The starting design is a nanobody modelled against a DUF6855 domain-containing protein from Microbacteriaceae.

Starting design: QVQLVESGGGLVQPGGSLRLSCVDSRSIRRYYISNWYRQAPGKERELVAALDIVYGTKYADSVKGRFTISRDNAKNTVYLQMRDLKPEDTAVYYCNLKGYREGSESPWGQGTQVTVSS

Target: MTMGTRLDPWTLTTPAGDATYQAFIEGDELICELEGATLSYHARSIYDLHEWLVEQGEWVPLGAADEHTEAPQGSVEQFGRSDGNPVGGWFGLLVGQRGQFAVYLPPVLERLGLADLEHGEHAARVRAI

Numbering is sequential along each chain. The binder's loops gather around a target helix bearing Tyr47, His50 and Glu51. In CDR1, Tyr32 lies against these residues, Arg30 forms a salt bridge with target Glu51, and Arg29 reaches target Leu114 and Ile129. In CDR2, Asp52 hydrogen-bonds to target Tyr47, while Val54 and Tyr55 cover a hydrophobic patch around target Ile25. Tyr100 of CDR3 rests on target Arg44 and Tyr47. All structures and effects described here are computed rather than measured.

## Trial 1: I53Y/R101K

Relative to the starting design, the initial reference, I53Y/R101K is predicted to destabilize the complex. Binder Tyr53 meets target Met1, Tyr47 and Leu114 but loses the isoleucine's backbone hydrogen bond to Met3. Lys101 gives up a marginal contact with target Glu51. The bulky ring may displace CDR2, although the mutations are not separated.

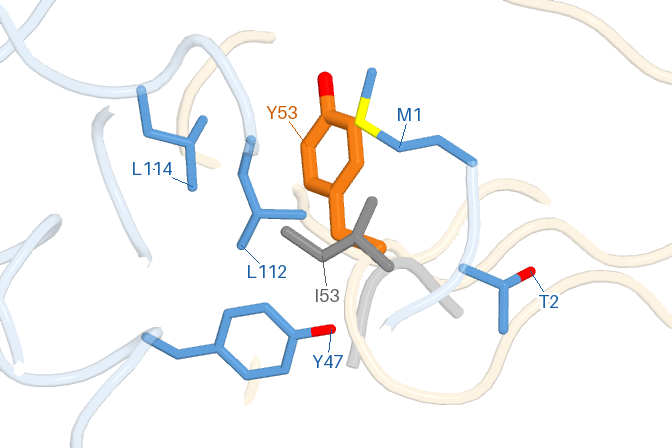
I53Y near target Met1, Tyr47 and Leu114, with the old side chain gray, the new one orange and target residues blue. The close-ups each come from a single predicted structure, whose polar contacts are dashed; some don't hold up in repeat predictions, and the text doesn't count them.

## Trial 2: V54L/Y55R

V54L/Y55R is also predicted to be destabilizing. Binder Leu54 keeps target Ile46 and Tyr47 but loses Ile25. Arg55 forms a salt bridge with target Asp28, which apparently cannot replace the tyrosine's packing against Ile25, Ala43 and Tyr47.

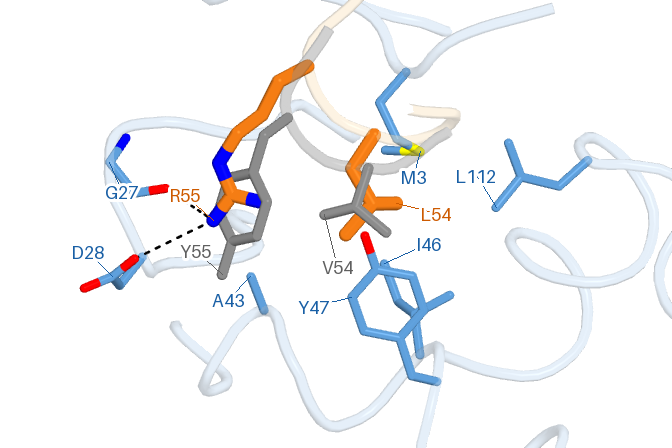
V54L/Y55R beside target Gly27, Asp28, Ile46 and Tyr47.

## Trial 3: R30H/V54W

A large destabilization is predicted for R30H/V54W. The variant cannot be placed reliably, so its contacts are unknown. Histidine is unlikely to sustain the salt bridge to target Glu51, and tryptophan may be too large for the valine's place against target Ile25, Ile46 and Tyr47.

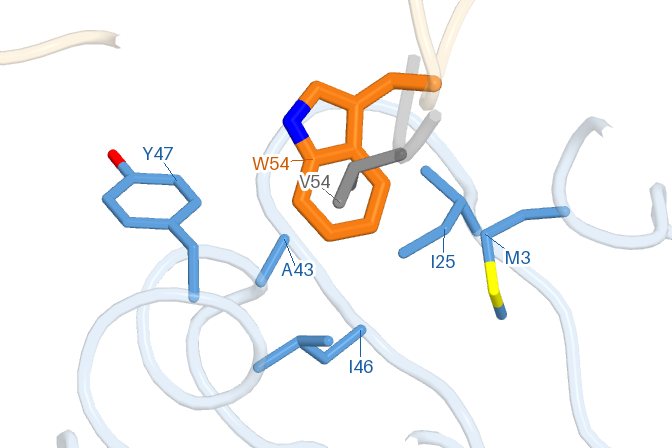
V54W among target Ile25, Ile46 and Tyr47.

## Trial 4: R30T/S104Y

R30T/S104Y is predicted to stabilize the complex and becomes the reference. Binder Thr30 stays against target Val54 without the salt bridge to Glu51, a residue that Tyr104, unlike the serine, now grazes. Binder Tyr32 shifts a hydrogen bond from that glutamate's side chain to its backbone, and Tyr55 gains one to the target Gly27 backbone. The salt bridge seems dispensable, but neither mutation can be credited alone.

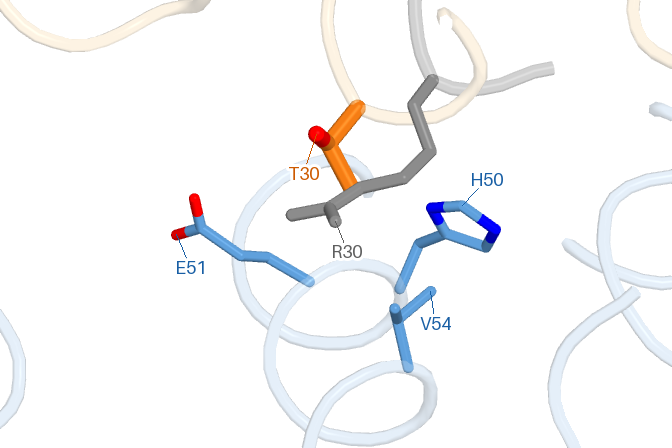
R30T beside target His50, Glu51 and Val54.

## Trial 5: Y32N

Y32N is predicted to destabilize the complex strongly. Binder Tyr32 lies against target Tyr47 and His50, hydrogen-bonding to His50 and the helix backbone. The variant has no dependable binding geometry, perhaps because asparagine, though polar, is too short to span this site.

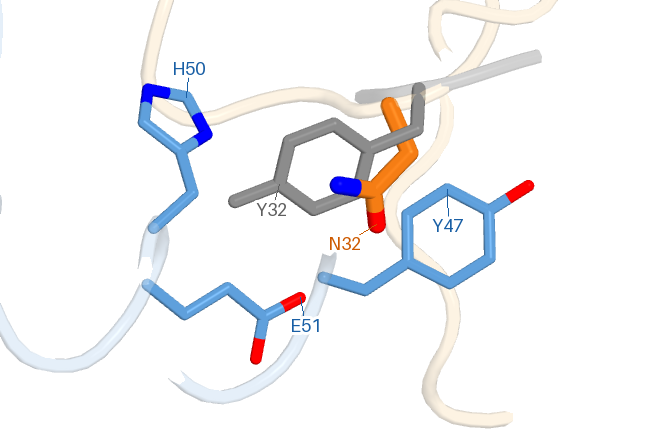
Y32N facing target Tyr47, His50 and Glu51.

## Trial 6: I53P/V54D

With I53P/V54D, predicted stability falls sharply. In the reference, binder Ile53 touches target Tyr47 and Leu114, and binder Val54 fills the patch beside target Ile25. The variant's placement is uncertain, but proline could distort the loop, and aspartate would bring a charge into nonpolar surroundings.

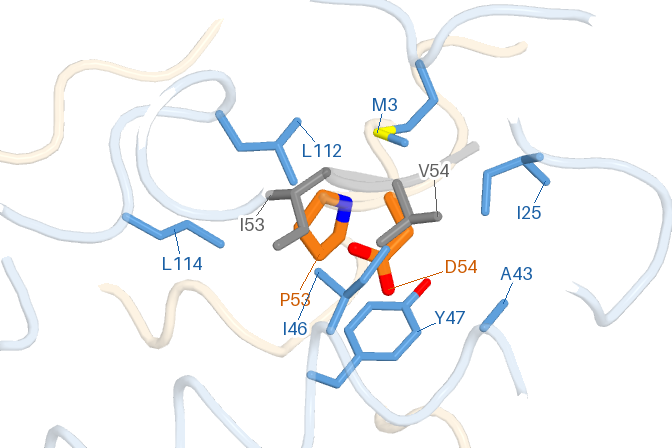
I53P/V54D laid onto the earlier design's pose, near target Ile25, Ile46, Tyr47 and Leu114.

## Trial 7: R29Y

The mutation R29Y greatly destabilizes the modelled complex. Binder Arg29 lies along target His50, Val54 and Ile129, whereas tyrosine retains only Ile129. Hydrogen bonds to the target backbone at Glu51 and Gly27 also disappear, although binder Tyr55 gains one to target Asp28. A rigid ring may follow this surface less well than a flexible chain.

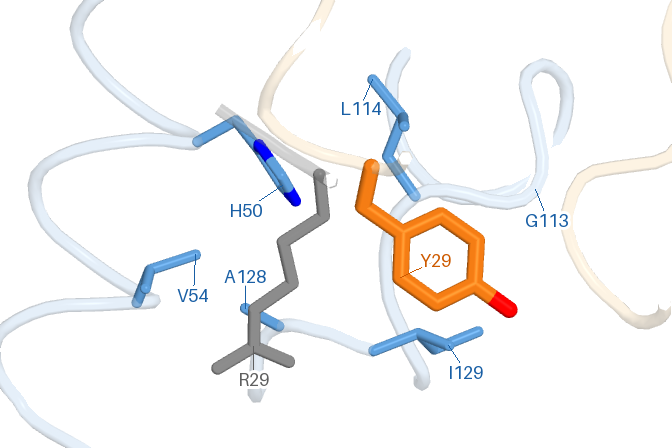
R29Y near target His50, Val54 and Ile129.

## Trial 8: Y32R/Y55I

Y32R/Y55I is predicted to be highly destabilizing, and no reliable arrangement emerges. It removes the binder's rings from target His50 and Ile25, and isoleucine has no hydroxyl to offer the target Gly27 backbone. Either mutation could be responsible.

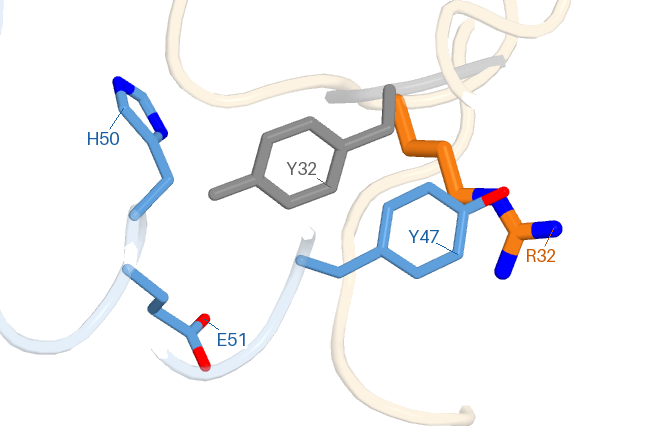
Y32R laid onto the earlier design's pose, beside target Tyr47, His50 and Glu51.

## Trial 9: Y100N

Y100N stabilizes the predicted complex and is carried into the reference. Binder Tyr100 simply rests on target Arg44 and Tyr47. Asparagine keeps the Tyr47 contact, adds a backbone hydrogen bond with Arg44, and hydrogen-bonds to target Asp48 and Glu51. A small amide plausibly suits this charged stretch better than a ring.

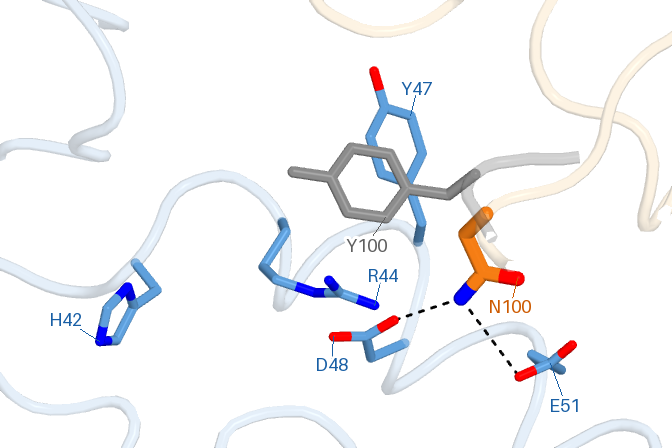
Y100N with target Arg44, Tyr47, Asp48 and Glu51.

## Trial 10: Y32E/I53V

Stabilization is predicted for Y32E/I53V, which becomes the reference. Binder Glu32 preserves the tyrosine's packing on target Tyr47 and His50 and its hydrogen bond to His50, and also reaches Leu114 and Glu51, despite the latter's like charge. Val53 keeps target Leu114 but releases Tyr47. Binder Arg29 meanwhile moves onto target Ala115 and forms a salt bridge with Asp116. This rearrangement may supply the gain, which cannot be assigned to either mutation.

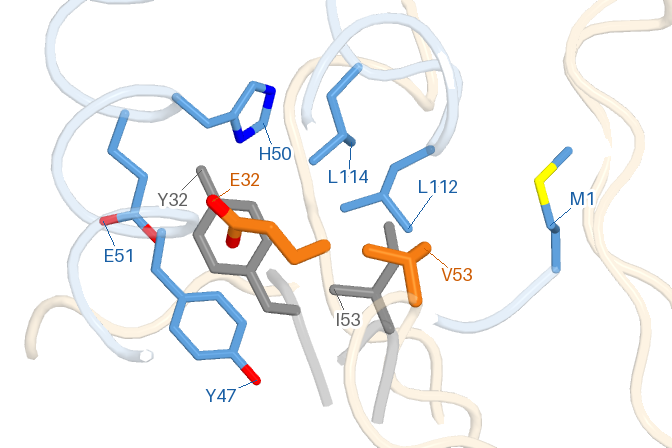
Y32E/I53V near target Tyr47, His50, Glu51 and Leu114.

## Trial 11: R29H

R29H is predicted to destabilize the complex. Histidine keeps the backbone hydrogen bond with target His50 and reaches Gly113 and Ile129, but loses arginine's contacts with Ala115, Asp116 and Ala128. Binder Glu32 and Val53 also leave target Leu114. A shorter, mostly neutral side chain probably cannot compensate for the salt bridge.

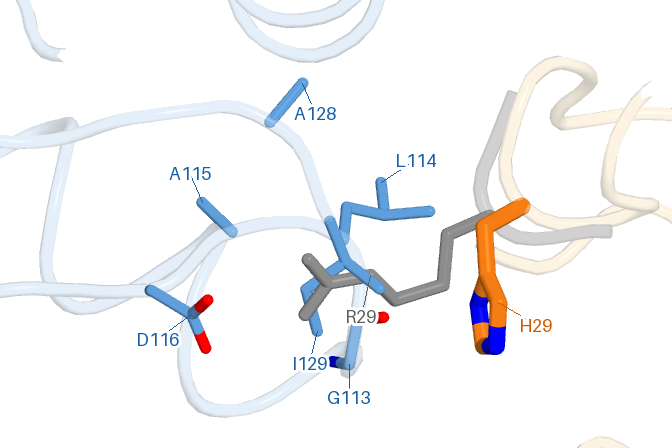
R29H near target Gly113, Asp116 and Ile129.

## Trial 12: T30R/E32Y

Restoring the starting residues through T30R/E32Y carries a large predicted loss of stability. Binder Arg30 regains its salt bridge to target Glu51 and Tyr32 bonds to that residue's backbone, but Arg29 loses target His50, Ala115 and Asp116. This suggests that the reference's CDR1 arrangement is worth more than the recovered bridge.

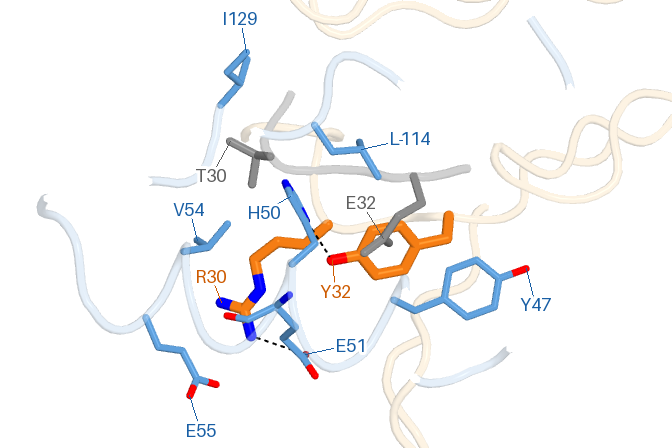
T30R/E32Y beside target His50, Glu51 and Val54.

## Trial 13: V53T/R101H

V53T/R101H is expected to destabilize the complex severely, and its binding geometry is unresolved. In the reference, binder Arg101 forms salt bridges with target Glu51 and Glu55, which histidine is unlikely to maintain. Threonine would also add a hydroxyl where Val53 touches target Leu114, so both mutations may contribute.

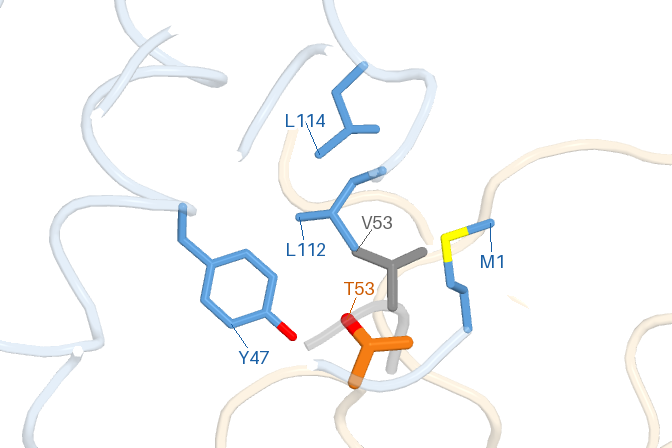
V53T near target Tyr47, Leu112 and Leu114.

## Trial 14: R29W

Predicted stability declines with R29W. Tryptophan retains the backbone hydrogen bond with target His50 and leans on Ile129, but cannot reproduce the salt bridge to Asp116. Binder Glu32 and Val53 lose target Leu114, and Tyr55 loses target Tyr47. Aromatic bulk again appears a poor substitute for arginine.

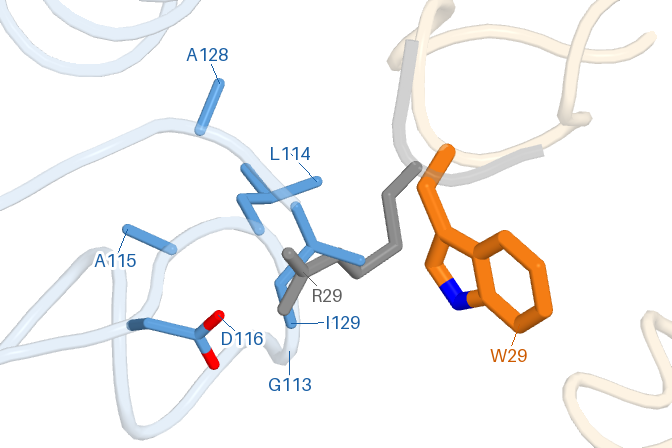
R29W beside target Ala115, Asp116 and Ile129.

## Trial 15: R29H/R101K

R29H/R101K is predicted to destabilize the complex, leaving the reference unchanged. Binder His29 again forfeits target Asp116, while Lys101 keeps the salt bridge to target Glu55 but not to Glu51. Since R29H is unfavorable alone, any cost of the lysine remains unclear.

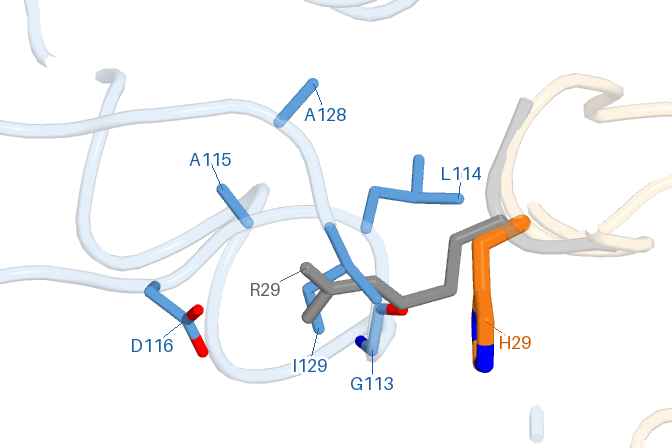
R29H with target Gly113, Ala115, Asp116 and Ile129.

## The resulting interface

The best design overall carries R30T/Y32E/I53V/Y100N/S104Y and is predicted to form a far more stable complex than the starting design.

Final design: QVQLVESGGGLVQPGGSLRLSCVDSRSIRTYEISNWYRQAPGKERELVAALDVVYGTKYADSVKGRFTISRDNAKNTVYLQMRDLKPEDTAVYYCNLKGNREGYESPWGQGTQVTVSS

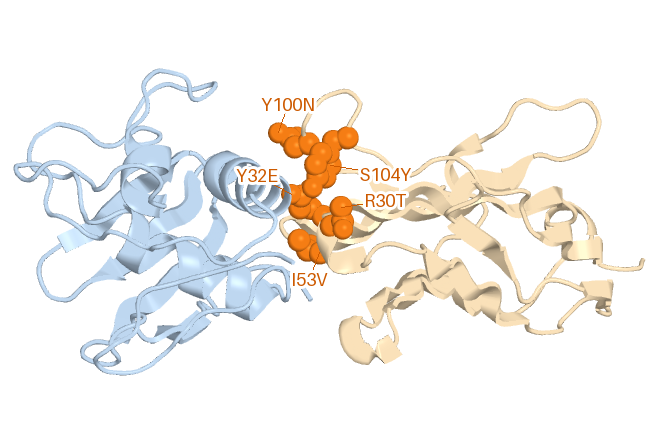
The final complex, with the target pale blue, the binder pale orange and side chains that differ from the start as orange spheres.

The predictions favor a binder that covers the hydrophobic surface around target Tyr47 and reaches nearby acidic residues with arginines. In CDR1, that means Arg29 for target Asp116, and a residue at 32 long enough to pack along the helix and hydrogen-bond to target His50, as glutamate and tyrosine do. In CDR2, they favor compact nonpolar residues at 53 and 54, against target Leu114, Ile25 and Ile46, with tyrosine at 55. In CDR3, they favor a small polar residue at 100 and arginine at 101, facing target Glu51 and Glu55.

Single mutations support the preferences at binder positions 29, 32 and 100, while the others, including Thr30 and Tyr104, rest on paired changes. The predictions disfavor rings at 29 and asparagine at 32 and, less certainly, bulk, proline or polarity at 53 and bulk or charge at 54.